Side-chain preferences of a minibinder against the endonuclease PdeM

The site on PdeM, a ligase-associated DNA damage response endonuclease from Pseudomonadota, poses a mixed chemical problem. Its strands and loops present leucines, a tryptophan and exposed backbone groups, flanked by both basic and acidic side chains. A binder has to cover nonpolar surface without leaving the neighboring polar groups buried and unpaired.

Target sequence: MPAPYPVNLAGEELWLLPEKALYWPAQETLMVADVHFGKAAAYRSLGQPVPHGTTASNIAVLDGLLASLACRQLIFLGDFLHGPGSHAPGTLKALSDWRARYSHLAMTLIRGNHDKRAGDPPPELNIRVVPEPLLLGPFAVQHEPTPHASRHVLAGHVHPVYHLSGKGRQRLRLACFRLGSEISLLPAFGAFTGGYRVDQDSDCRIFVIGDNEIWPVS

Starting sequence of the 65-residue binder: MTPLEREFQAIAASGKTIAQKLEEALSATLAYLGITEDKDAENTPRIIPKLRKVFRMVAREQAKQ

Predicted complex (target, then binder):
Amino acid sequence: MPAPYPVNLAGEELWLLPEKALYWPAQETLMVADVHFGKAAAYRSLGQPVPHGTTASNIAVLDGLLASLACRQLIFLGDFLHGPGSHAPGTLKALSDWRARYSHLAMTLIRGNHDKRAGDPPPELNIRVVPEPLLLGPFAVQHEPTPHASRHVLAGHVHPVYHLSGKGRQRLRLACFRLGSEISLLPAFGAFTGGYRVDQDSDCRIFVIGDNEIWPVS
Amino acid sequence: MTPLEREFQAIAASGKTIAQKLEEALSATLAYLGITEDKDAENTPRIIPKLRKVFRMVAREQAKQ
């Protein structure tokens, strides 16, 4: 397993993972945002070019994390399925086979206030669907990065990307974690999803994912 | 040590921010690899191993403090 990057947020140690996941060791809790299972099937149903980052590859990354980390629960921060076209039989079979391998693991999807039900896992997957916020100790765990009155927010949704600029207007675009004073953003777990450019502000810390390492840029 | 690695060491040892160091290393890497077009999918796998080297040098420099 690549080396985790430990950080302190709201008095708790969390691990930033190069696999685009967040782990809370004290609670044995793995968190991933915006997986978008079935994205390739949805693109095919619309006749669009098929992106990389298949359901099988996302499952393989999760399998590696679950084999390497002690987990009592796995939490999905919104966007579990990509959309209606993601309900292809092959996608659902892959997810069912995967779920059966972890039948004793508690799995929860946090649905954002504006998330569509078509993105929910089928009931057969035994994944609990709850509205945001999910309150876990000092954290409000959410899909959408809206402020919380008393808790530090852990969220996804925006798919944060940091730009390193080289000479000649060339850029390297990297998925990142953005840790703010009140809201912290997870990168999208799903490979090759679109993203929102984030910049370094005086009150945030940005950690880019350089293949299998976490690189702080602040 | 190669000329590129020597340049990375100078960047890592500078008093600049980590972001500035990575951007300078990106420019040096692009020149070394002869990359002139902004093609993320083709360029990123070639660039990342070089930037990893400079980031590891930065971490070593900070450990000397």

All structures and outcomes here are computational predictions, untested by experiment. Each mutant is made from the best design so far, called the template, and is compared with it.

At the start, binder helix 2 lies along target Leu164 to Lys167, the loop after it reaches target Gln170 and Arg173, and helix 3 covers target Leu172 and Trp215. Binder Arg52 and Arg56 form salt bridges with target Asp211 and Glu213, respectively.

The L26G+R56E mutant is predicted to bind far worse than the starting design. In the template, binder Leu26 rests against target Leu164, Ser165, Gly166 and Leu172. Glycine removes that nonpolar bulk and tends to destabilize helices, while glutamate at binder position 56 puts a like charge near target Glu213. Either could be responsible, and the mutant has no reliable modelled placement from which to judge.

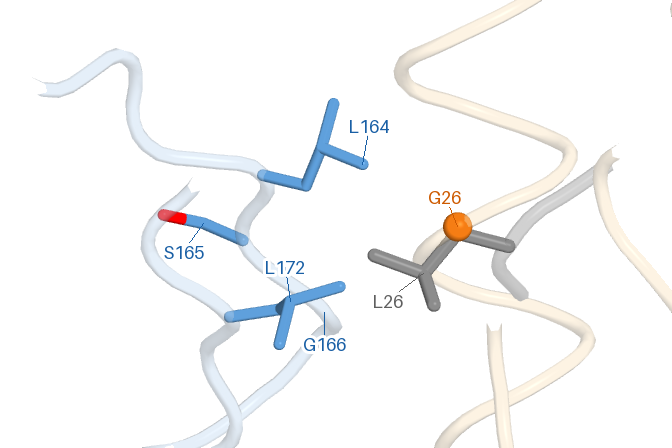
The L26G site, with the old side chain in gray, the new residue in orange and target Leu164, Ser165, Gly166 and Leu172 in blue. These views use one predicted model apiece and draw its polar contacts as dashes; the description keeps to bonds found in a majority of the models.

With E23K+I47E, predicted binding is also far worse. Binder Glu23 normally touches target Leu164 and hydrogen-bonds to the Ser165 backbone, and binder Ile47 meets target Leu172. The mutant's position on the target is uncertain. A carboxylate beside a leucine is plausibly costly to bury, but its effect cannot be separated from that of the charge reversal.

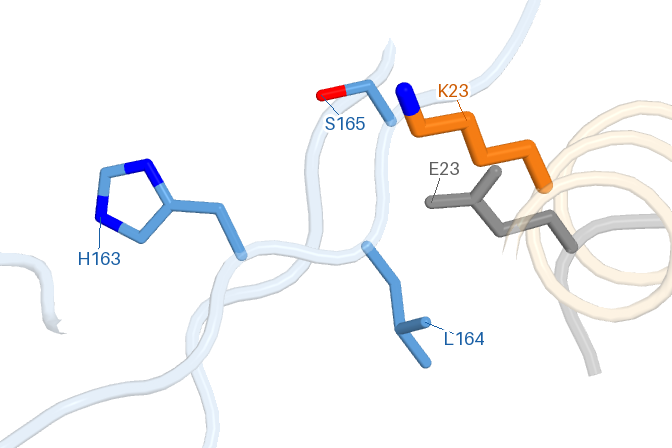
Binder mutation E23K beside target His163, Leu164 and Ser165.

A19S+T44L is predicted to bind worse. Binder residue 19 only grazes target Tyr162, Leu164 and Val217 as either alanine or serine, and binder Leu44 contacts target Leu172 as the threonine did. Elsewhere, binder Asp38 and Asp40 lose contact with target Arg173. The larger leucine may displace the binder loop, although the contacts establish no clear cause.

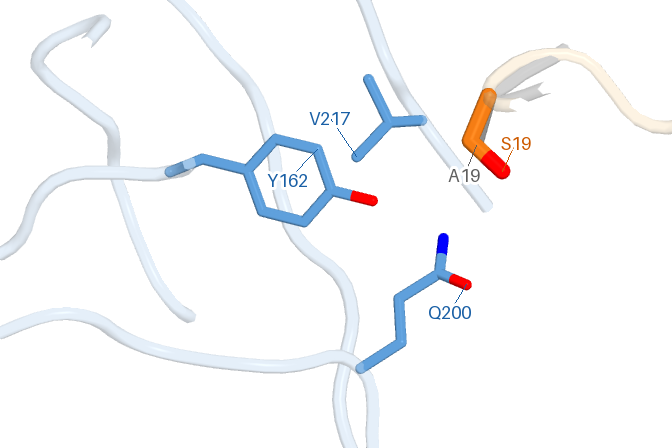
Binder mutation A19S with target Tyr162, Gln200 and Val217.

Combining S27Q+L51Y gives far worse predicted binding, with no dependable bound arrangement. In the template, binder Ser27 hydrogen-bonds to the backbone of target Lys167, and binder Leu51 lies against target Trp215. Both replacements are larger, so crowding at either close contact is a reasonable inference.

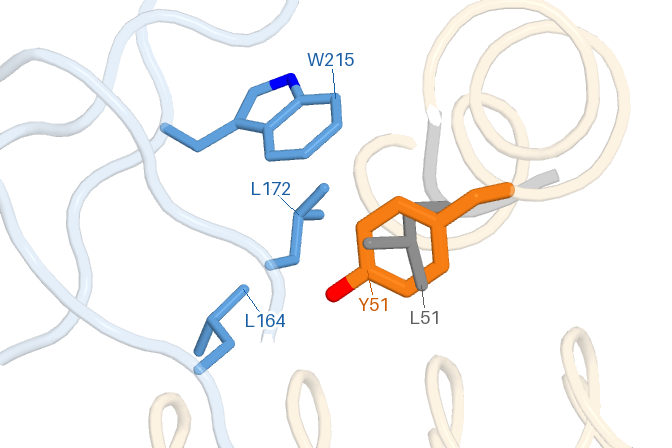
L51Y overlaid on the template's pose, with target Leu164, Leu172 and Trp215.

The E23N+I48L mutant is predicted to bind better and becomes the template. Binder Asn23 keeps the hydrogen bond to the target Ser165 backbone while giving up contact with Leu164. Binder Leu48 stays on target Trp215 and trades Gly210 for Asp211, against which binder Arg52 now also rests. A neutral amide may be cheaper to bury than a carboxylate, or leucine may fit the tryptophan better. The gain comes despite the binder loop losing its Ile35 hydrogen bond to target Gln170 and its Asp38 salt bridge to target Arg173.

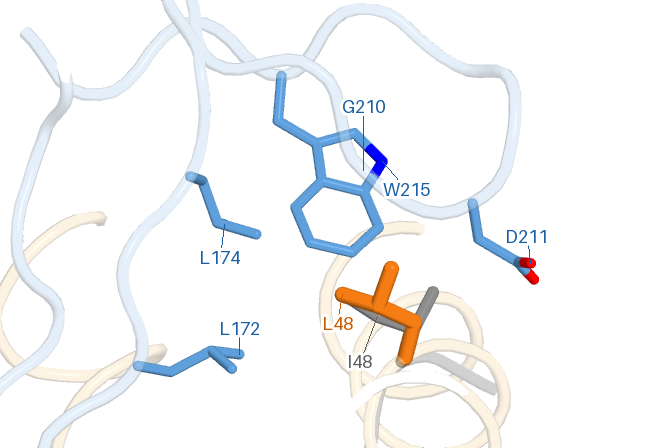
Binder mutation I48L among target Leu172, Leu174, Gly210, Asp211 and Trp215.

On this template, I18Y+L30T is predicted to bind far worse. Binder Tyr18 makes fuller contact with target Pro216 and Val217 than isoleucine did, binder Thr30 still meets target Gln170, and the salt bridge from binder Asp38 to target Arg173 returns. These contacts do not explain the drop. Threonine's poor helix propensity and strain around the bulky ring are both possibilities.

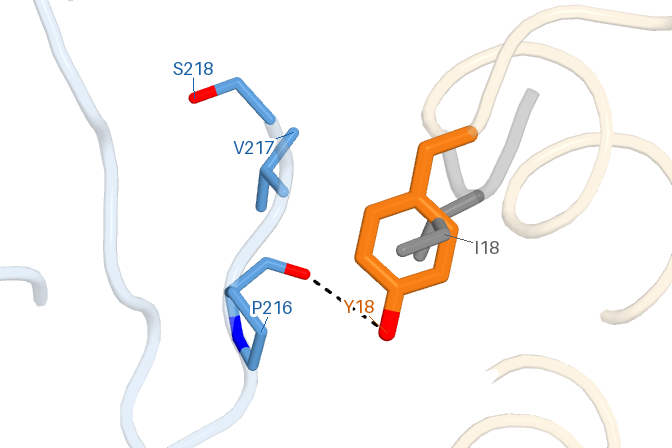
Binder mutation I18Y next to target Pro216, Val217 and Ser218.

D38W leaves predicted binding about the same and is not retained. In the binder loop, Asp38 only brushes target Arg169 and Arg171, whereas tryptophan lies against Arg171 and Leu172 and hydrogen-bonds to the Arg171 backbone. The added contact may merely offset the loss of a negative charge near these arginines.

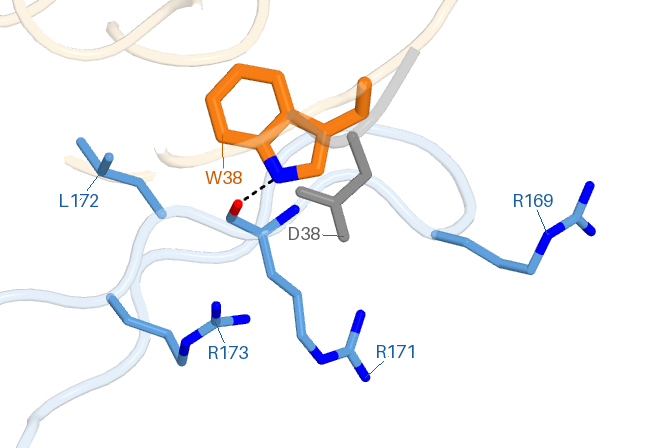
Binder mutation D38W with target Arg169, Arg171, Leu172 and Arg173.

For S27G+R52I, the prediction is worse binding. Binder Ser27 hydrogen-bonds to target Gln170 and the Lys167 backbone, while glycine only skims Gly166. Binder Arg52 pairs with target Asp211 and Glu213 and leans on Trp215, while isoleucine retains only a contact with Asp211. Binder Leu51 also leaves target Trp215. Both helices thus lose polar anchors, which probably contributes, though neither mutation is tested alone.

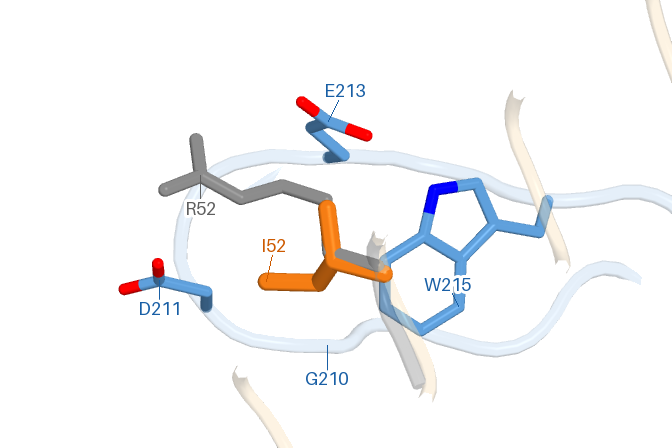
Binder mutation R52I facing target Gly210, Asp211, Glu213 and Trp215.

The single mutation N23Q is predicted to bind worse. Glutamine touches target Leu164 but lacks asparagine's hydrogen bond to the Ser165 backbone, and binder Leu26 loses target Arg171 and Leu172. New backbone hydrogen bonds from the binder loop to target Gln170 do not compensate. The missing Ser165 bond is a likely cause, but length alone cannot explain its loss, since the similarly sized glutamate makes it in the starting design.

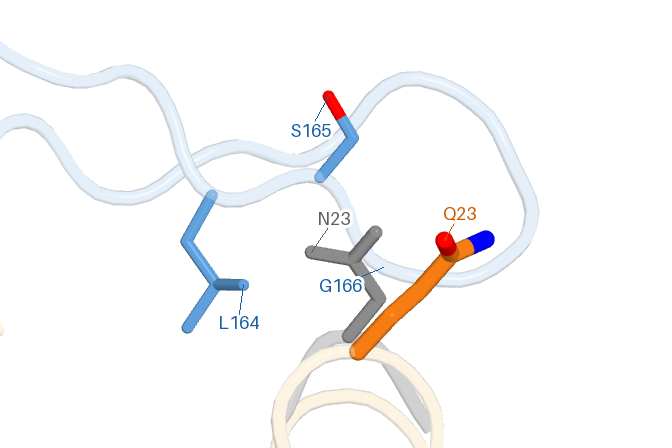
Binder mutation N23Q alongside target Leu164, Ser165 and Gly166.

With D38A, predicted binding is essentially unchanged, and the template stands. Alanine contacts target Arg169, binder Glu42 replaces binder Asp40 as the salt-bridge partner of target Arg173, and binder Thr44 leaves target Leu172. Aspartate, tryptophan and alanine all fare alike, suggesting that binder position 38 contributes little.

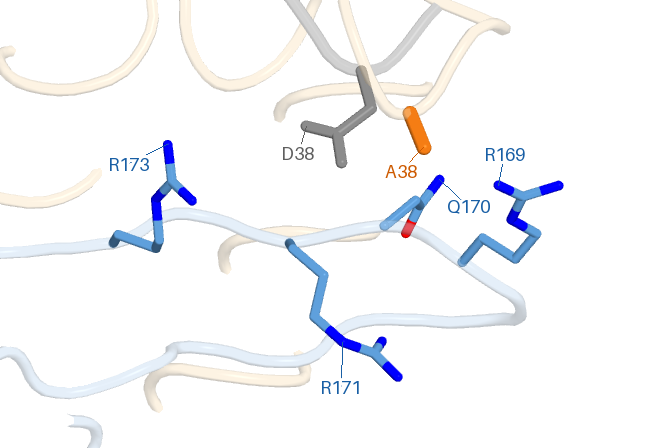
Binder mutation D38A near target Arg169, Gln170, Arg171 and Arg173.

L48V+L51Q is predicted to bind far worse. Both binder leucines cover target Trp215 in the template, and the mutant cannot be placed with confidence. Valine is shorter and less suited to a helix, and glutamine is polar, so together they probably erode the nonpolar surface that receives the indole ring.

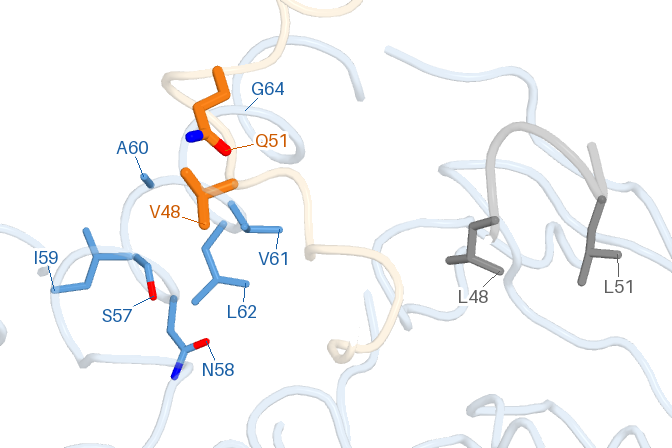
L48V+L51Q overlaid on the template's pose, with target Ser57 to Leu62 and Gly64 drawn.

I18V+F55M is predicted to bind better, and both mutations pass into the template. Binder Val18 settles against target Val217, which isoleucine scarcely reached in the preceding template. Binder Met55 keeps phenylalanine's contact with target Trp215 but not with Pro216, and binder Arg52 moves off Trp215. A smaller residue and a more flexible one may let the helices seat more comfortably, but their separate contributions are unknown.

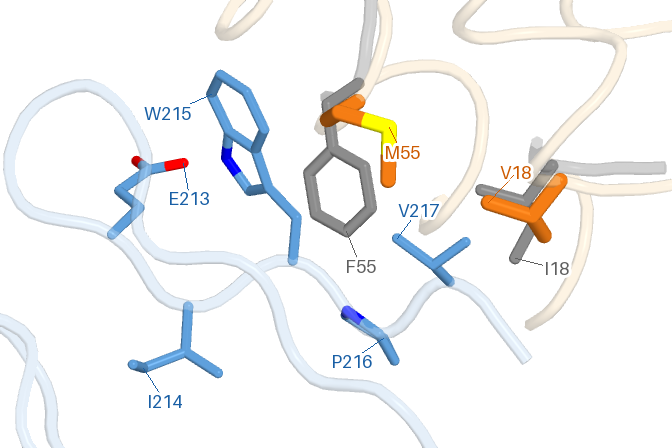
Binder mutations I18V+F55M with target Glu213, Ile214, Trp215, Pro216 and Val217.

Adding D40I yields better predicted binding, and this mutant becomes the template. Binder Asp40 makes only glancing contact with target Arg171, Leu172 and Arg173, whereas isoleucine nestles against Gln170, Arg171 and Leu172. Binder Glu37 also gains contact with target Gln170 and a hydrogen bond to the Arg169 backbone, while binder Leu26 loses target Gly166. Here the improvement belongs to one mutation. Isoleucine probably extends the nonpolar cover over target Leu172 and steadies the binder loop, even though the basic surroundings might seem to call for an acid.

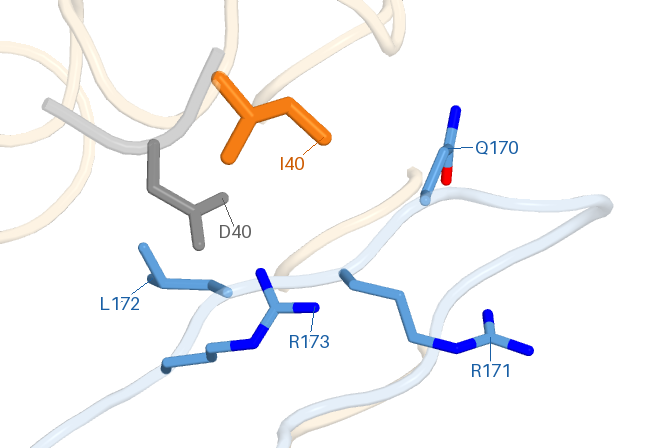
Binder mutation D40I beside target Gln170, Arg171, Leu172 and Arg173.

The L48H+L51K mutant is predicted to bind far worse, and it sits differently on the target. Binder Leu48 contacts target Leu174, Asp211 and Trp215, but histidine finds no consistent partner. Binder Lys51 still touches target Trp215 and adds a salt bridge to Glu213 and a backbone hydrogen bond to Asp211. These bonds belong to the shifted arrangement and apparently cannot replace the fit of the leucine pair.

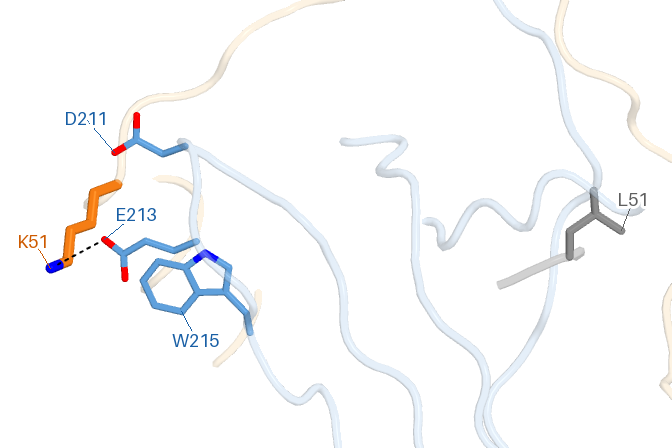
L51K with the template binder overlaid on the mutant's pose, showing target Asp211, Glu213 and Trp215.

R56I is predicted to bind about as well as the template and is not carried forward. The salt bridge to target Glu213 disappears and isoleucine makes no lasting contact, while binder Leu48 gains target Gly210 and binder Arg52 regains target Trp215. The bridge therefore appears dispensable. This casts suspicion on glycine in L26G+R56E, although reversing a charge may cost more than removing it.

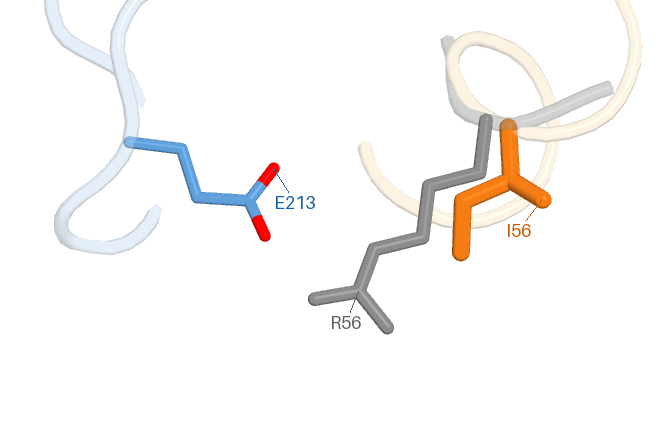
Binder mutation R56I opposite target Glu213.

The best design of the series carries I18V+E23N+D40I+I48L+F55M. It is predicted to bind far better than the starting design, and its interface is modelled with confidence.

Final sequence: MTPLEREFQAIAASGKTVAQKLNEALSATLAYLGITEDKIAENTPRILPKLRKVMRMVAREQAKQ

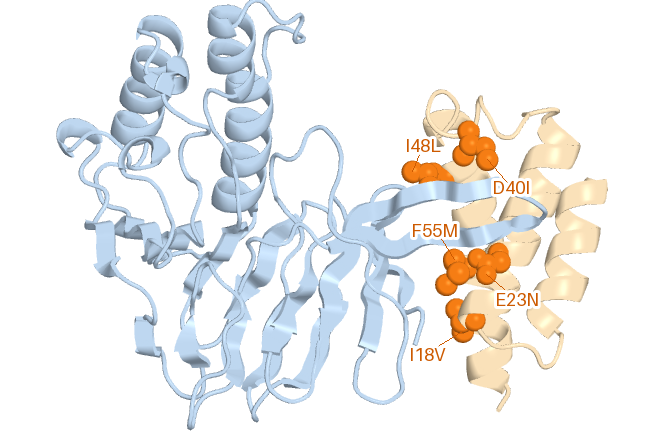
The whole final complex, with the target in pale blue, the binder in pale orange and side chains that differ from the start as orange spheres.

The predictions favor a binder that covers this site with medium-sized nonpolar side chains. On helix 2, Leu22 and Leu26 meet target Leu164, and Val18 meets target Val217. On helix 3, Leu48, Leu51 and Met55 surround target Trp215. In the loop, Ile40 joins binder Leu26 and Thr44 over target Leu172. Around this core, the favored polar residues are short ones, with binder Asn23 and Ser27 bonding to the backbone of target Ser165 and Lys167, supplemented by binder Arg52 pairing with target Asp211. Single mutations support Asn23 and Ile40 directly, while the other preferences rest on paired mutations or modelled contacts.

Binder position 38 tolerates very different side chains, and position 56 can do without its salt bridge. The predictions disfavor mutants that put polar or charged residues at binder positions 47, 48 or 51, glycine in the contact face of helix 2, or glutamine at position 23. Extra bulk and extra contacts do not by themselves improve predicted binding.